# Design review: a minibinder against a DUF4442 domain-containing protein

The target was a DUF4442 domain-containing protein from Stramenopiles.

Target sequence: MSAVKPNRLLRFVNQVNNSSVLPASFKGPILSLAFNSNIKYAGTTGIAIRQWDESQVVVELKNRWRVQNHLQGIHATAMATLAESATGMCFGVHVPDSHLPVLKSMQVNFVKRAQGDLKAVAHITEEQKEQIRTTDKGAAVIQVQVTDENGNEPIHCQMEWAWTTKRRPAKPQSNTKSEKKEGGELEEERRAA

Starting binder sequence: EKELEKKIPLKIPKGDPGEVIKIALAYLAAFLLDDDDTEVTVKMHRDDDGNIYIKIEIYRYVN

Backbone model:
């Protein structure tokens, strides 16, 4: 037994969601801004976070060029990236601060062309949360569904995320002139969400 | 019914999987999804050393 302590990312997400000062219509944009300002994949512009909590993520991507065939091909890569982002956000809020999330494996089946705007819904089960909480390392397939504006599923995805101990040297060396690796660790922890 | 037409294996040592996956998917999806009889599956896994393995499977409906 123990009170489950949320990681720093989940605490931030909860503070925004539970704020009595912020109007509900501003919570999604604030989470989206925080997400977009801290991710390595700067090319993933236009993702809008509609819901982000401890169990589910809902994200959307607008298709501003949906009448052009060339842009339909580009949207195929956006669909996979959207699913990766949704599952990573859903998974990352449960990874202890001592660990890093990493995408261990991915399978994406492209089965039909997408029509219009895209929506991804990811969720994590209570069993998966318990597994992350009680084991030092492992992996879980995070459920995600991607739909287009007509409700069709243009892709089917399996996204397997792993949690593992941070990989930097744990033992101090006697040399004091080693280069320092700062900054990137904070970025990776925020992206783990 | 669909059958496997082609497999394209790729290995990327210690690469950034997100960037490489985006490039591979953009190239194949734009090229292959213009054909309604074709489905594409992209698989990726990461080993303990950080090497990225990508396999692209191309299926075509056979009638």
């Amino acid at each position: 037994m123990s009170a489950v302590k949320p990681n720093r990312l989940l605490r931030f997400v909860n503070q925004v969601n539970n704020s009595s000062v912020l109007p509900a219509s501003f919570k999604g944009p604030i989470l989206s801004l925080a997400f977009n300002s801290n991710i390595k994949y700067a090319g993933t512009t236009g993702i809008a976070i509609r819901q982000w909590d401890e169990s589910q993520v809902v994200v959307e991507l607008k298709n501003r060029w949906r009448v052009q065939n060339h842009l339909q091909g580009i949207h195929a890569t956006a669909m996979a990236t959207l699913a990766e982002s949704a599952t990573g956000m859903c998974f990352g809020v449960h990874v202890p601060d001592s660990h890093l999330p990493v995408l261990k494996s991915m399978q994406v089946n492209f089965v039909k062309r997408a029509q219009g705007d895209l929506k991804a819904v990811a969720h994590i089960t209570e069993e998966q949360k318990e597994q992350i909480r009680t084991t030092d390392k492992g992996a879980a397939v995070i459920q995600v569904q991607v739909t287009d504006e007509n409700g069709n599923e243009p892709i089917h995805c399996q996204m397997e995320w792993a949690w593992t101990t941070k990989r930097r040297p744990a033992k101090p060396q006697s040399n004091t002139k080693s280069e320092k690796k700062e900054g990137g660790e904070l970025e990776e922890e925020r992206r783990a969400a | 019914e669909k059958e496997l037409e082609k497999k394209i294996p790729l290995k990327i040592p210690k690469g950034d999987p997100g960037e490489v996956i985006k490039i591979a998917l953009a190239y194949l999806a734009a090229f292959l999804l213009d054909d309604d009889d074709t489905e594409v599956t992209v698989k990726m896994h990461r080993d303990d050393d950080g090497n990225i393995y990508i396999k692209i499977e191309i299926y075509r409906y056979v009638n």

All structures and binding outcomes here were predicted by computation, and none was measured in an assay.

## The binder's helix and strands

Round 1 changed proline 17 to phenylalanine, isoleucine 21 to methionine, alanine 30 to aspartate and aspartate 34 to alanine, all in the binder's helix. With these swaps, binding was predicted to be far better, and this became the working design. Neither Pro17 nor Ile21 had held a steady contact. In a shifted pose, Phe17 lay against the target's Ala80, Thr81, Glu84, Leu103 and Met106, and Met21 against its Thr77 and Ala80.

Binder position 30 lost its contact with the target's Gly73, and position 34 its salt bridge and backbone hydrogen bond to the target's Arg113. The new hydrophobic packing probably outweighed these losses, though no swap was isolated.

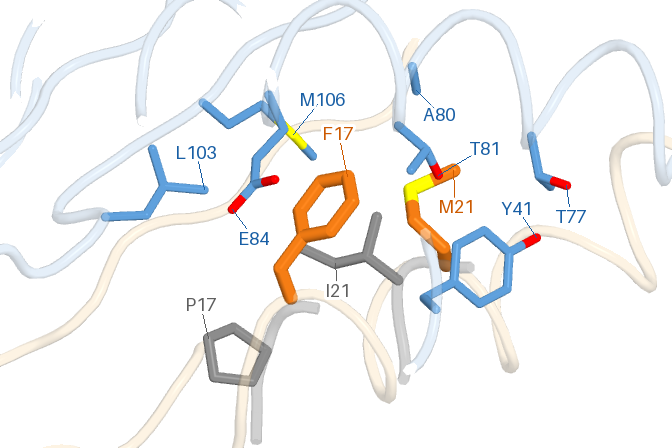
Proline 17 to phenylalanine and isoleucine 21 to methionine, with old side chains gray, new ones orange, and target residues including Thr77, Ala80, Leu103 and Met106 blue. Only one of the repeated predictions is pictured each time, with dashes for its possible hydrogen bonds; a bond that most other predictions lack is treated as absent in the text.

Round 2 changed lysine 7 to glutamate in the binder's first strand. Predicted binding hardly changed, and the swap was not kept. Neither residue made steady contact with the target.

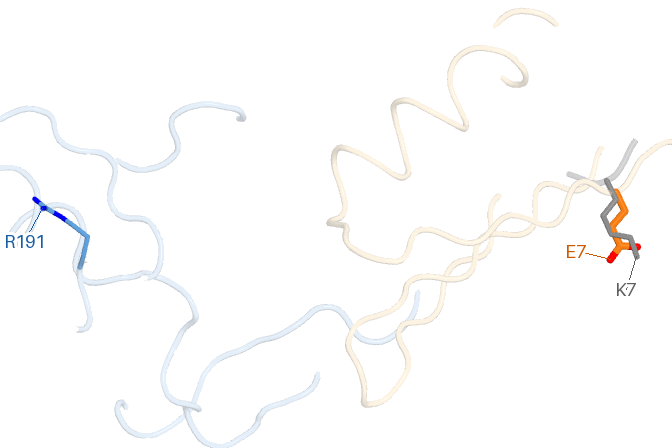
Lysine 7 to glutamate, with the target's Arg191.

Round 3 changed threonine 41 to valine in the second strand. Computed affinity was maintained, and the working design stood. Thr41 had touched the target's Gln107 and hydrogen-bonded to its Asn109. Valine packed against both, while the binder's Glu39 took up a hydrogen bond to that asparagine, perhaps compensating for the missing hydroxyl.

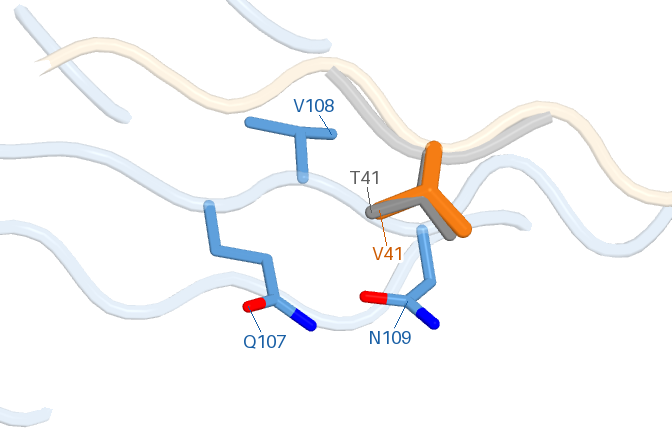
Threonine 41 to valine, with the target's Gln107, Val108 and Asn109.

In round 4, swapping valine 20 to arginine in the helix left a far weaker predicted binder, which was discarded. Val20 had only grazed the target's Met106, and arginine found no steady partner. The pose shifted, bringing binder residues 26 and 27 into contact but pulling Phe17 off the target's Thr81, Glu84 and Met106.

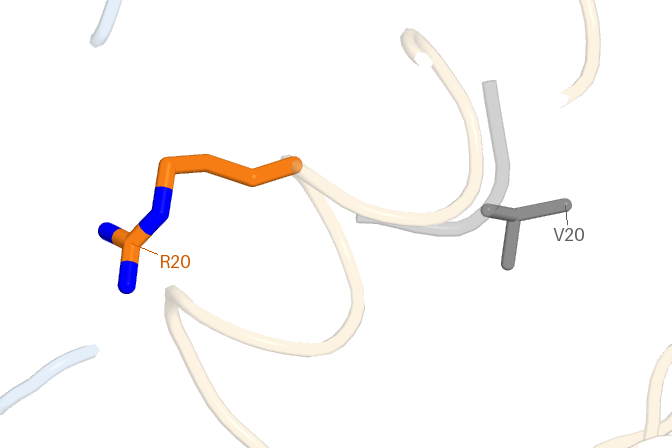
Valine 20 to arginine, with no target residue near enough to draw.

Round 5 changed valine 20 to leucine. Binding was expected to be poorer, so valine stayed. Leucine also made no steady contact, and the pose moved again. Despite gains farther along the helix, Phe17 lost the target's Thr81 and Glu84, and Met21 lost the target's Thr77. Since charged and nonpolar replacements both hurt, extra size at position 20 probably unseated the helix.

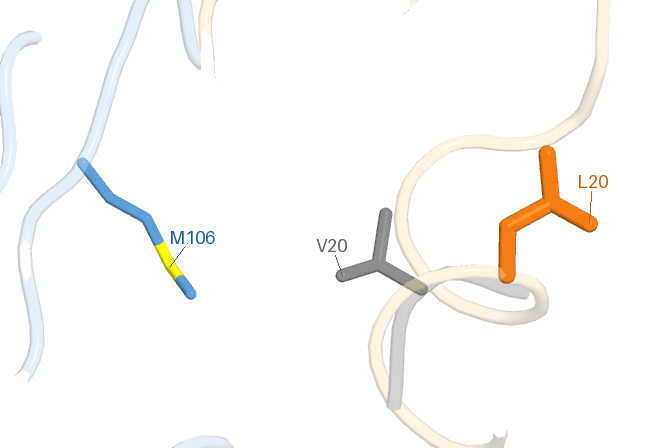
Valine 20 to leucine, with the target's Met106.

Round 6 combined leucine 25 to glutamate in the helix with threonine 41 to valine. The predicted change in binding was an increase, and both entered the working design. Leu25 had packed against the target's Gly73, Ile74 and Thr77, which glutamate only brushed, while Val41 repeated its round 3 contacts. Valine alone had been neutral, pointing to Glu25 or the combination, but the contacts did not explain the gain.

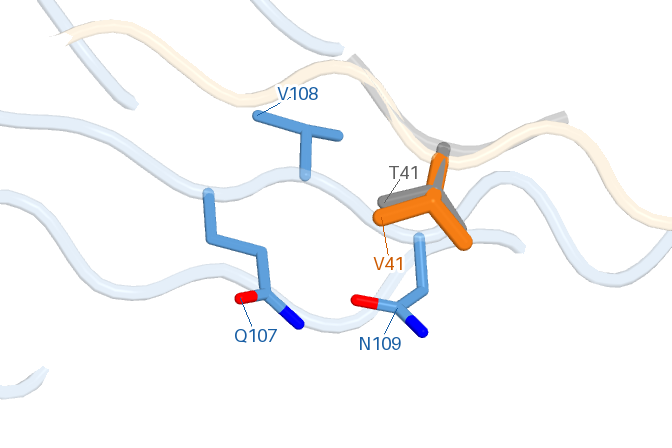
Threonine 41 to valine, beside the target's Gln107, Val108 and Asn109.

Round 7 changed glutamate 39 to serine and arginine 46 to valine in the second strand. Modelled affinity fell relative to the working design, and neither was kept. Serine gave up glutamate's hydrogen bond to the target's Asn109 and packing against its Val111. Valine kept the backbone pairing with the target's Lys104, but lost arginine's packing against target residues Val102 and Lys104 and its hydrogen bond to the Leu103 backbone. The shorter side chains apparently lacked reach, and new contacts from the binder's Phe31 did not make up the difference.

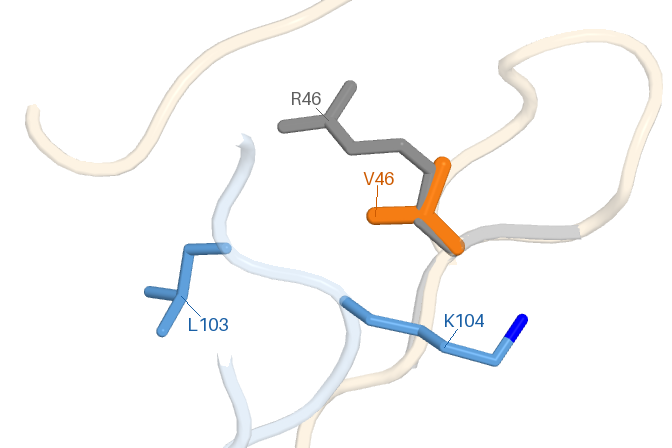
Arginine 46 to valine, with the target's Leu103 and Lys104.

## The end of the helix and the adjoining loop

In round 8, swapping phenylalanine 31 to tyrosine in the helix and aspartate 36 to lysine in the loop left an equally good predicted binder, and the working design stood. Neither ring at 31 steadily touched the target. Lysine removed a salt bridge to the target's Arg113, suggesting that this bridge contributed little.

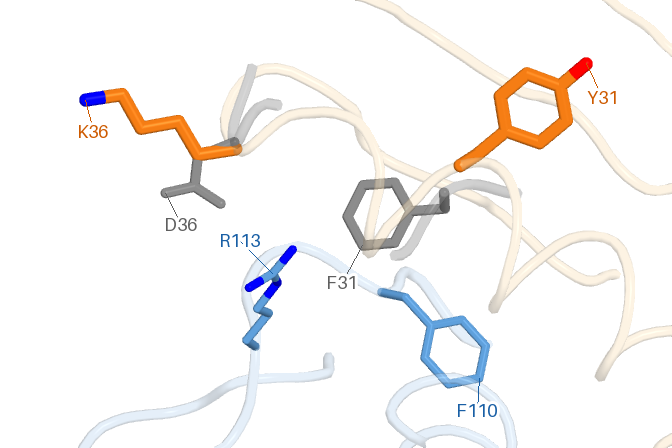
Aspartate 36 to lysine and phenylalanine 31 to tyrosine, with the target's Phe110 and Arg113.

Round 9 changed leucine 32 to tyrosine in the helix. Binding was predicted to be better, and the swap was carried forward. Leucine had offered only a backbone hydrogen bond to the target's Arg113. Tyrosine nestled against the target's Ala76, Met79, Phe110 and Lys112 and hydrogen-bonded to that lysine's backbone. A ring with a polar tip seemed well suited to a nonpolar patch edged by backbone groups.

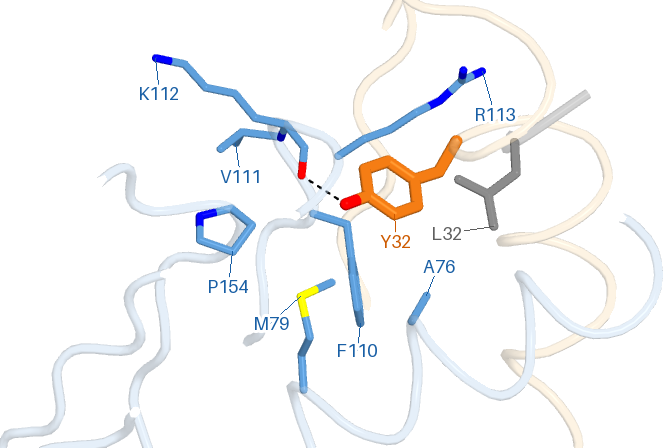
Leucine 32 to tyrosine, with the target's Ala76, Met79, Phe110, Lys112 and Arg113.

## Across the target's helix and strand

Round 10 changed methionine 21 to leucine in the helix and methionine 44 to leucine in the second strand. The computed change was a large decrease in binding, and both methionines stayed. Position 21 lost the target's Thr77 and Ala80, and position 44 its Leu103 and Ser105, though both still touched its Met106. The binder's Phe17 also came away from the target's Ala80, Thr81 and Glu84. Branched leucine may have fitted poorly where flexible methionine had reached.

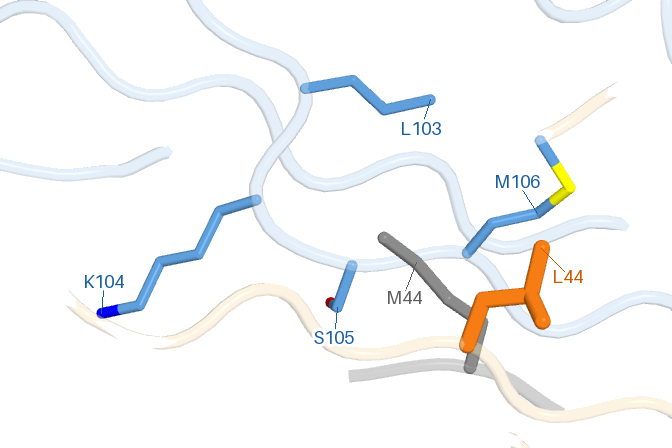
Methionine 44 to leucine, with target residues Leu103 through Met106.

Round 11 changed glutamate 25 to histidine, tyrosine 32 to tryptophan and leucine 33 to lysine in the helix, plus histidine 45 to tryptophan in the second strand. Predicted affinity decreased, and the set was dropped. Trp32 reached the target's Gln72 and Arg113 but lost its Ala76, Met79 and the Lys112 hydrogen bond. Lys33 gave up leucine's contacts with the target's Gln72, Gly73 and Arg113. His25 gained packing against the target's Ile74 and Thr77, and Trp45 still met its Ser105, so positions 32 and 33 were the likelier causes.

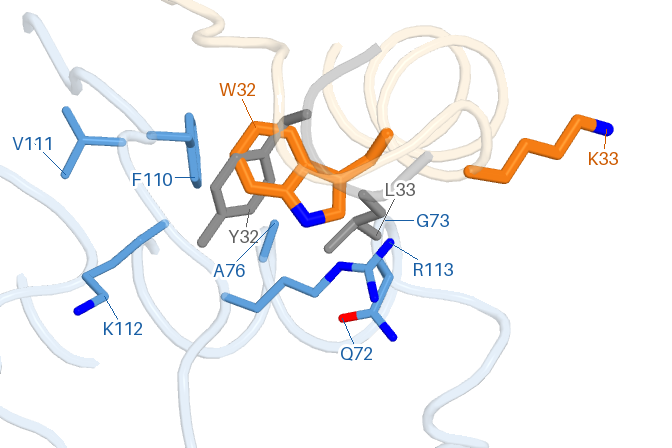
Tyrosine 32 to tryptophan and leucine 33 to lysine, with the target's Gln72, Ala76, Phe110, Lys112 and Arg113.

In round 12, swapping alanine 26 to glutamate and tyrosine 32 to leucine in the helix gave a weaker predicted binder, which was set aside. Position 26 had no steady contact either way. Leucine surrendered tyrosine's packing and its bond to the target's Lys112, and the binder's Asp36 lost its salt bridge. This mirrored round 9, implicating the missing tyrosine.

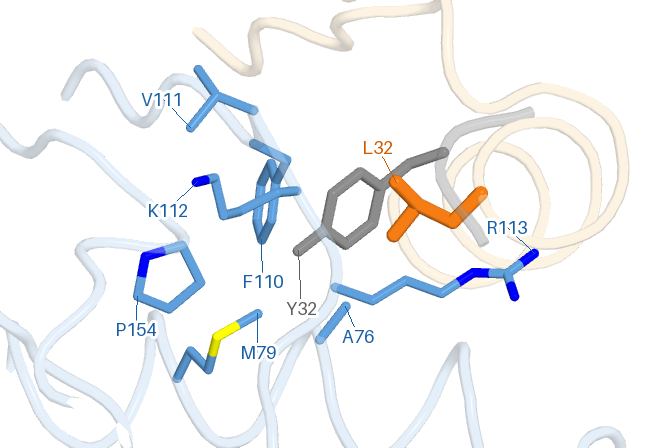
Tyrosine 32 to leucine, with the target's Ala76, Met79, Phe110 and Lys112.

Round 13 changed methionine 21 to isoleucine and valine 41 to threonine. Binding was expected to be poorer, and neither was retained. Isoleucine held the target's Thr77 but lost its Ala80 and Met106, while threonine restored the bond to its Asn109. The binder's Tyr32 also slipped from the target's Lys112. Given the neutral round 3, shortening position 21 seemed the likelier cause.

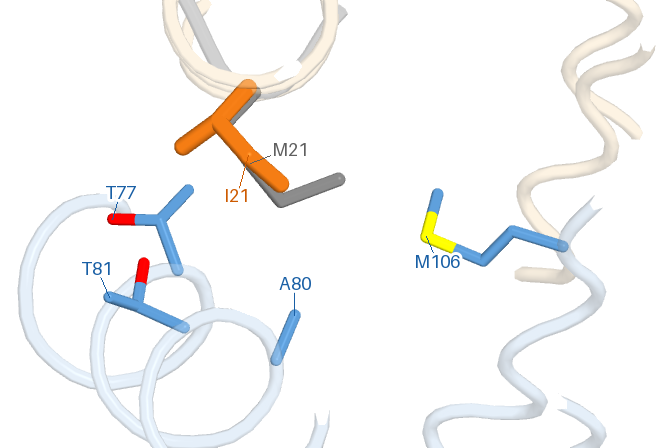
Methionine 21 to isoleucine, with the target's Thr77, Ala80, Thr81 and Met106.

Round 14 changed aspartate 36 to glutamate in the loop. No real change in binding was predicted, so aspartate stayed. Glutamate kept the salt bridge to the target's Arg113 and added packing against it, but as in round 8, this position appeared to matter little.

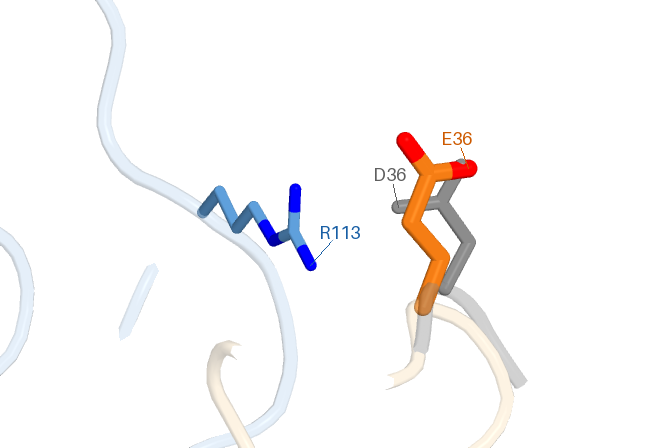
Aspartate 36 to glutamate, with the target's Arg113.

Round 15 changed phenylalanine 17 to tyrosine, tyrosine 32 to histidine, valine 41 to leucine and arginine 46 to methionine. Modelled affinity dropped steeply, and all were rejected. Of phenylalanine's target partners, Tyr17 kept only Leu103, hydrogen-bonding to its backbone, perhaps because the hydroxyl redirected the ring. His32 held no steady contact, Met46 kept only its backbone pairing, and Leu41 packed as valine had. The decline could not be assigned to one swap.

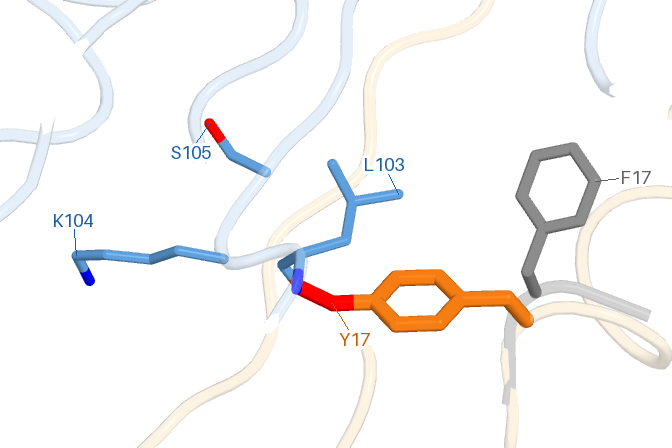
Phenylalanine 17 to tyrosine, with the target's Leu103, Lys104 and Ser105.

## Both binder strands and the helix end

In round 16, swapping proline 9 to leucine in the first strand made a stronger predicted binder, which became the working design. Neither residue steadily touched the target, so contacts offered no explanation. Proline lacks a backbone amide hydrogen, and replacing it may have steadied the binder's own sheet.

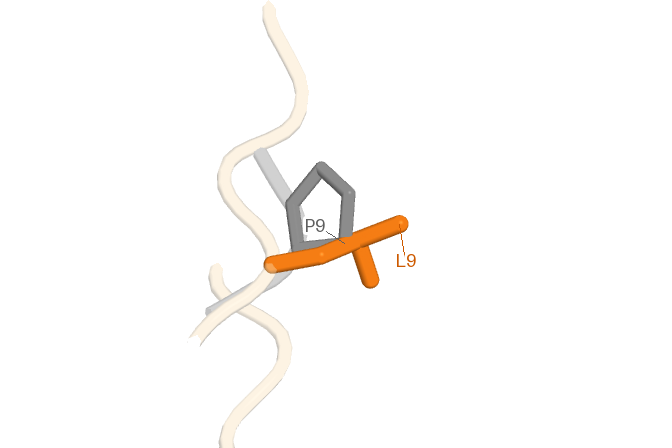
Proline 9 to leucine, with no target residue close enough to show.

Round 17 changed tyrosine 32 to isoleucine and, along the second strand, glutamate 39 to histidine, lysine 43 to isoleucine and methionine 44 to glutamine. Binding was predicted to be far poorer, and none was kept. Packing at position 32 shrank to the target's Phe110, and His39 lost the bond to its Asn109. Polar Gln44 lost the target's Leu103 and Ser105, while Ile43 still met its Gln107. The binder's Arg46 also lost its bond to the target's Leu103. These losses probably added together.

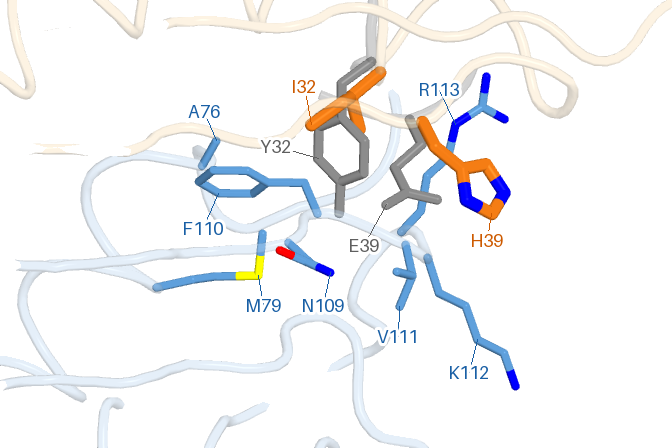
Tyrosine 32 to isoleucine and glutamate 39 to histidine, with the target's Ala76, Met79 and Asn109 through Arg113.

Round 18 changed leucine 33 to phenylalanine in the helix and aspartate 35 to serine in the loop. The computed change in binding was negligible, and the working design stood. In a shifted pose, Phe33 kept the target's Ala76 and spread onto its Gln72, Gly73 and Arg113, but lost the backbone bond to that arginine, possibly an even trade. Position 35 had no steady contact before or after.

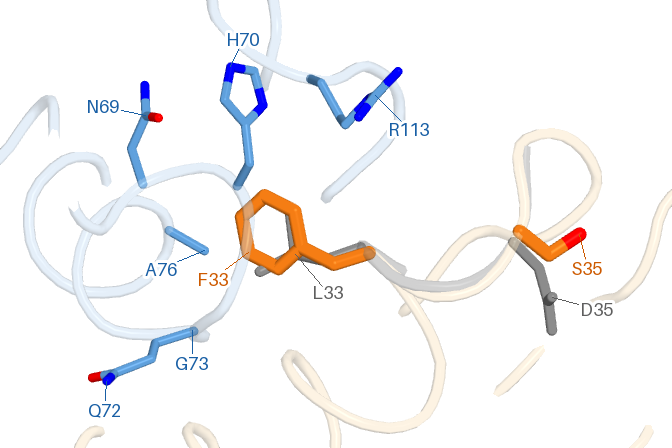
Leucine 33 to phenylalanine and aspartate 35 to serine, with the target's Gln72, Gly73, Ala76 and Arg113.

## The whole interface

The best design carried the swaps from rounds 1, 6, 9 and 16. It was predicted to bind far better than the start, with a confidently modelled interface.

Final binder sequence: EKELEKKILLKIPKGDFGEVMKIAEAYLADFYLADDDTEVVVKMHRDDDGNIYIKIEIYRYVN

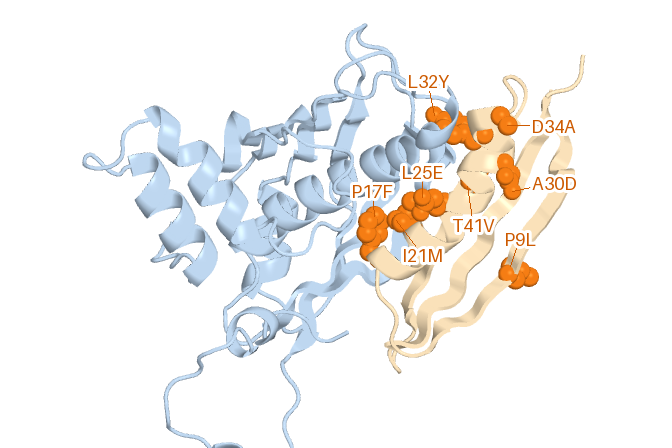
The final complex, with the target pale blue, the binder pale orange and side chains that differ from the start as orange spheres.

The predictions favored a binder strand paired with the target's, with positions 40, 42, 44 and 46 bonded backbone to backbone with the target's Phe110, Val108, Met106 and Lys104. Along it they preferred long side chains: Glu39 and Arg46 for hydrogen bonds and packing, and Met44 for nonpolar contact, though these were only varied alongside other swaps.

On the binder's helix, they favored a nonpolar ring at 17 and flexible methionine at 21 over the target's Ala80. The clearest evidence supported tyrosine at 32, against the target's Ala76, Met79 and Phe110. Leucine at binder position 9 and glutamate at 25, paired with Val41, were favored for reasons the contacts left open, while positions 7, 35 and 36 tolerated the swaps tried. The predictions argued against enlarging the binder's Val20, replacing its Tyr32, putting branched residues at 21, or disturbing the packing of Phe17.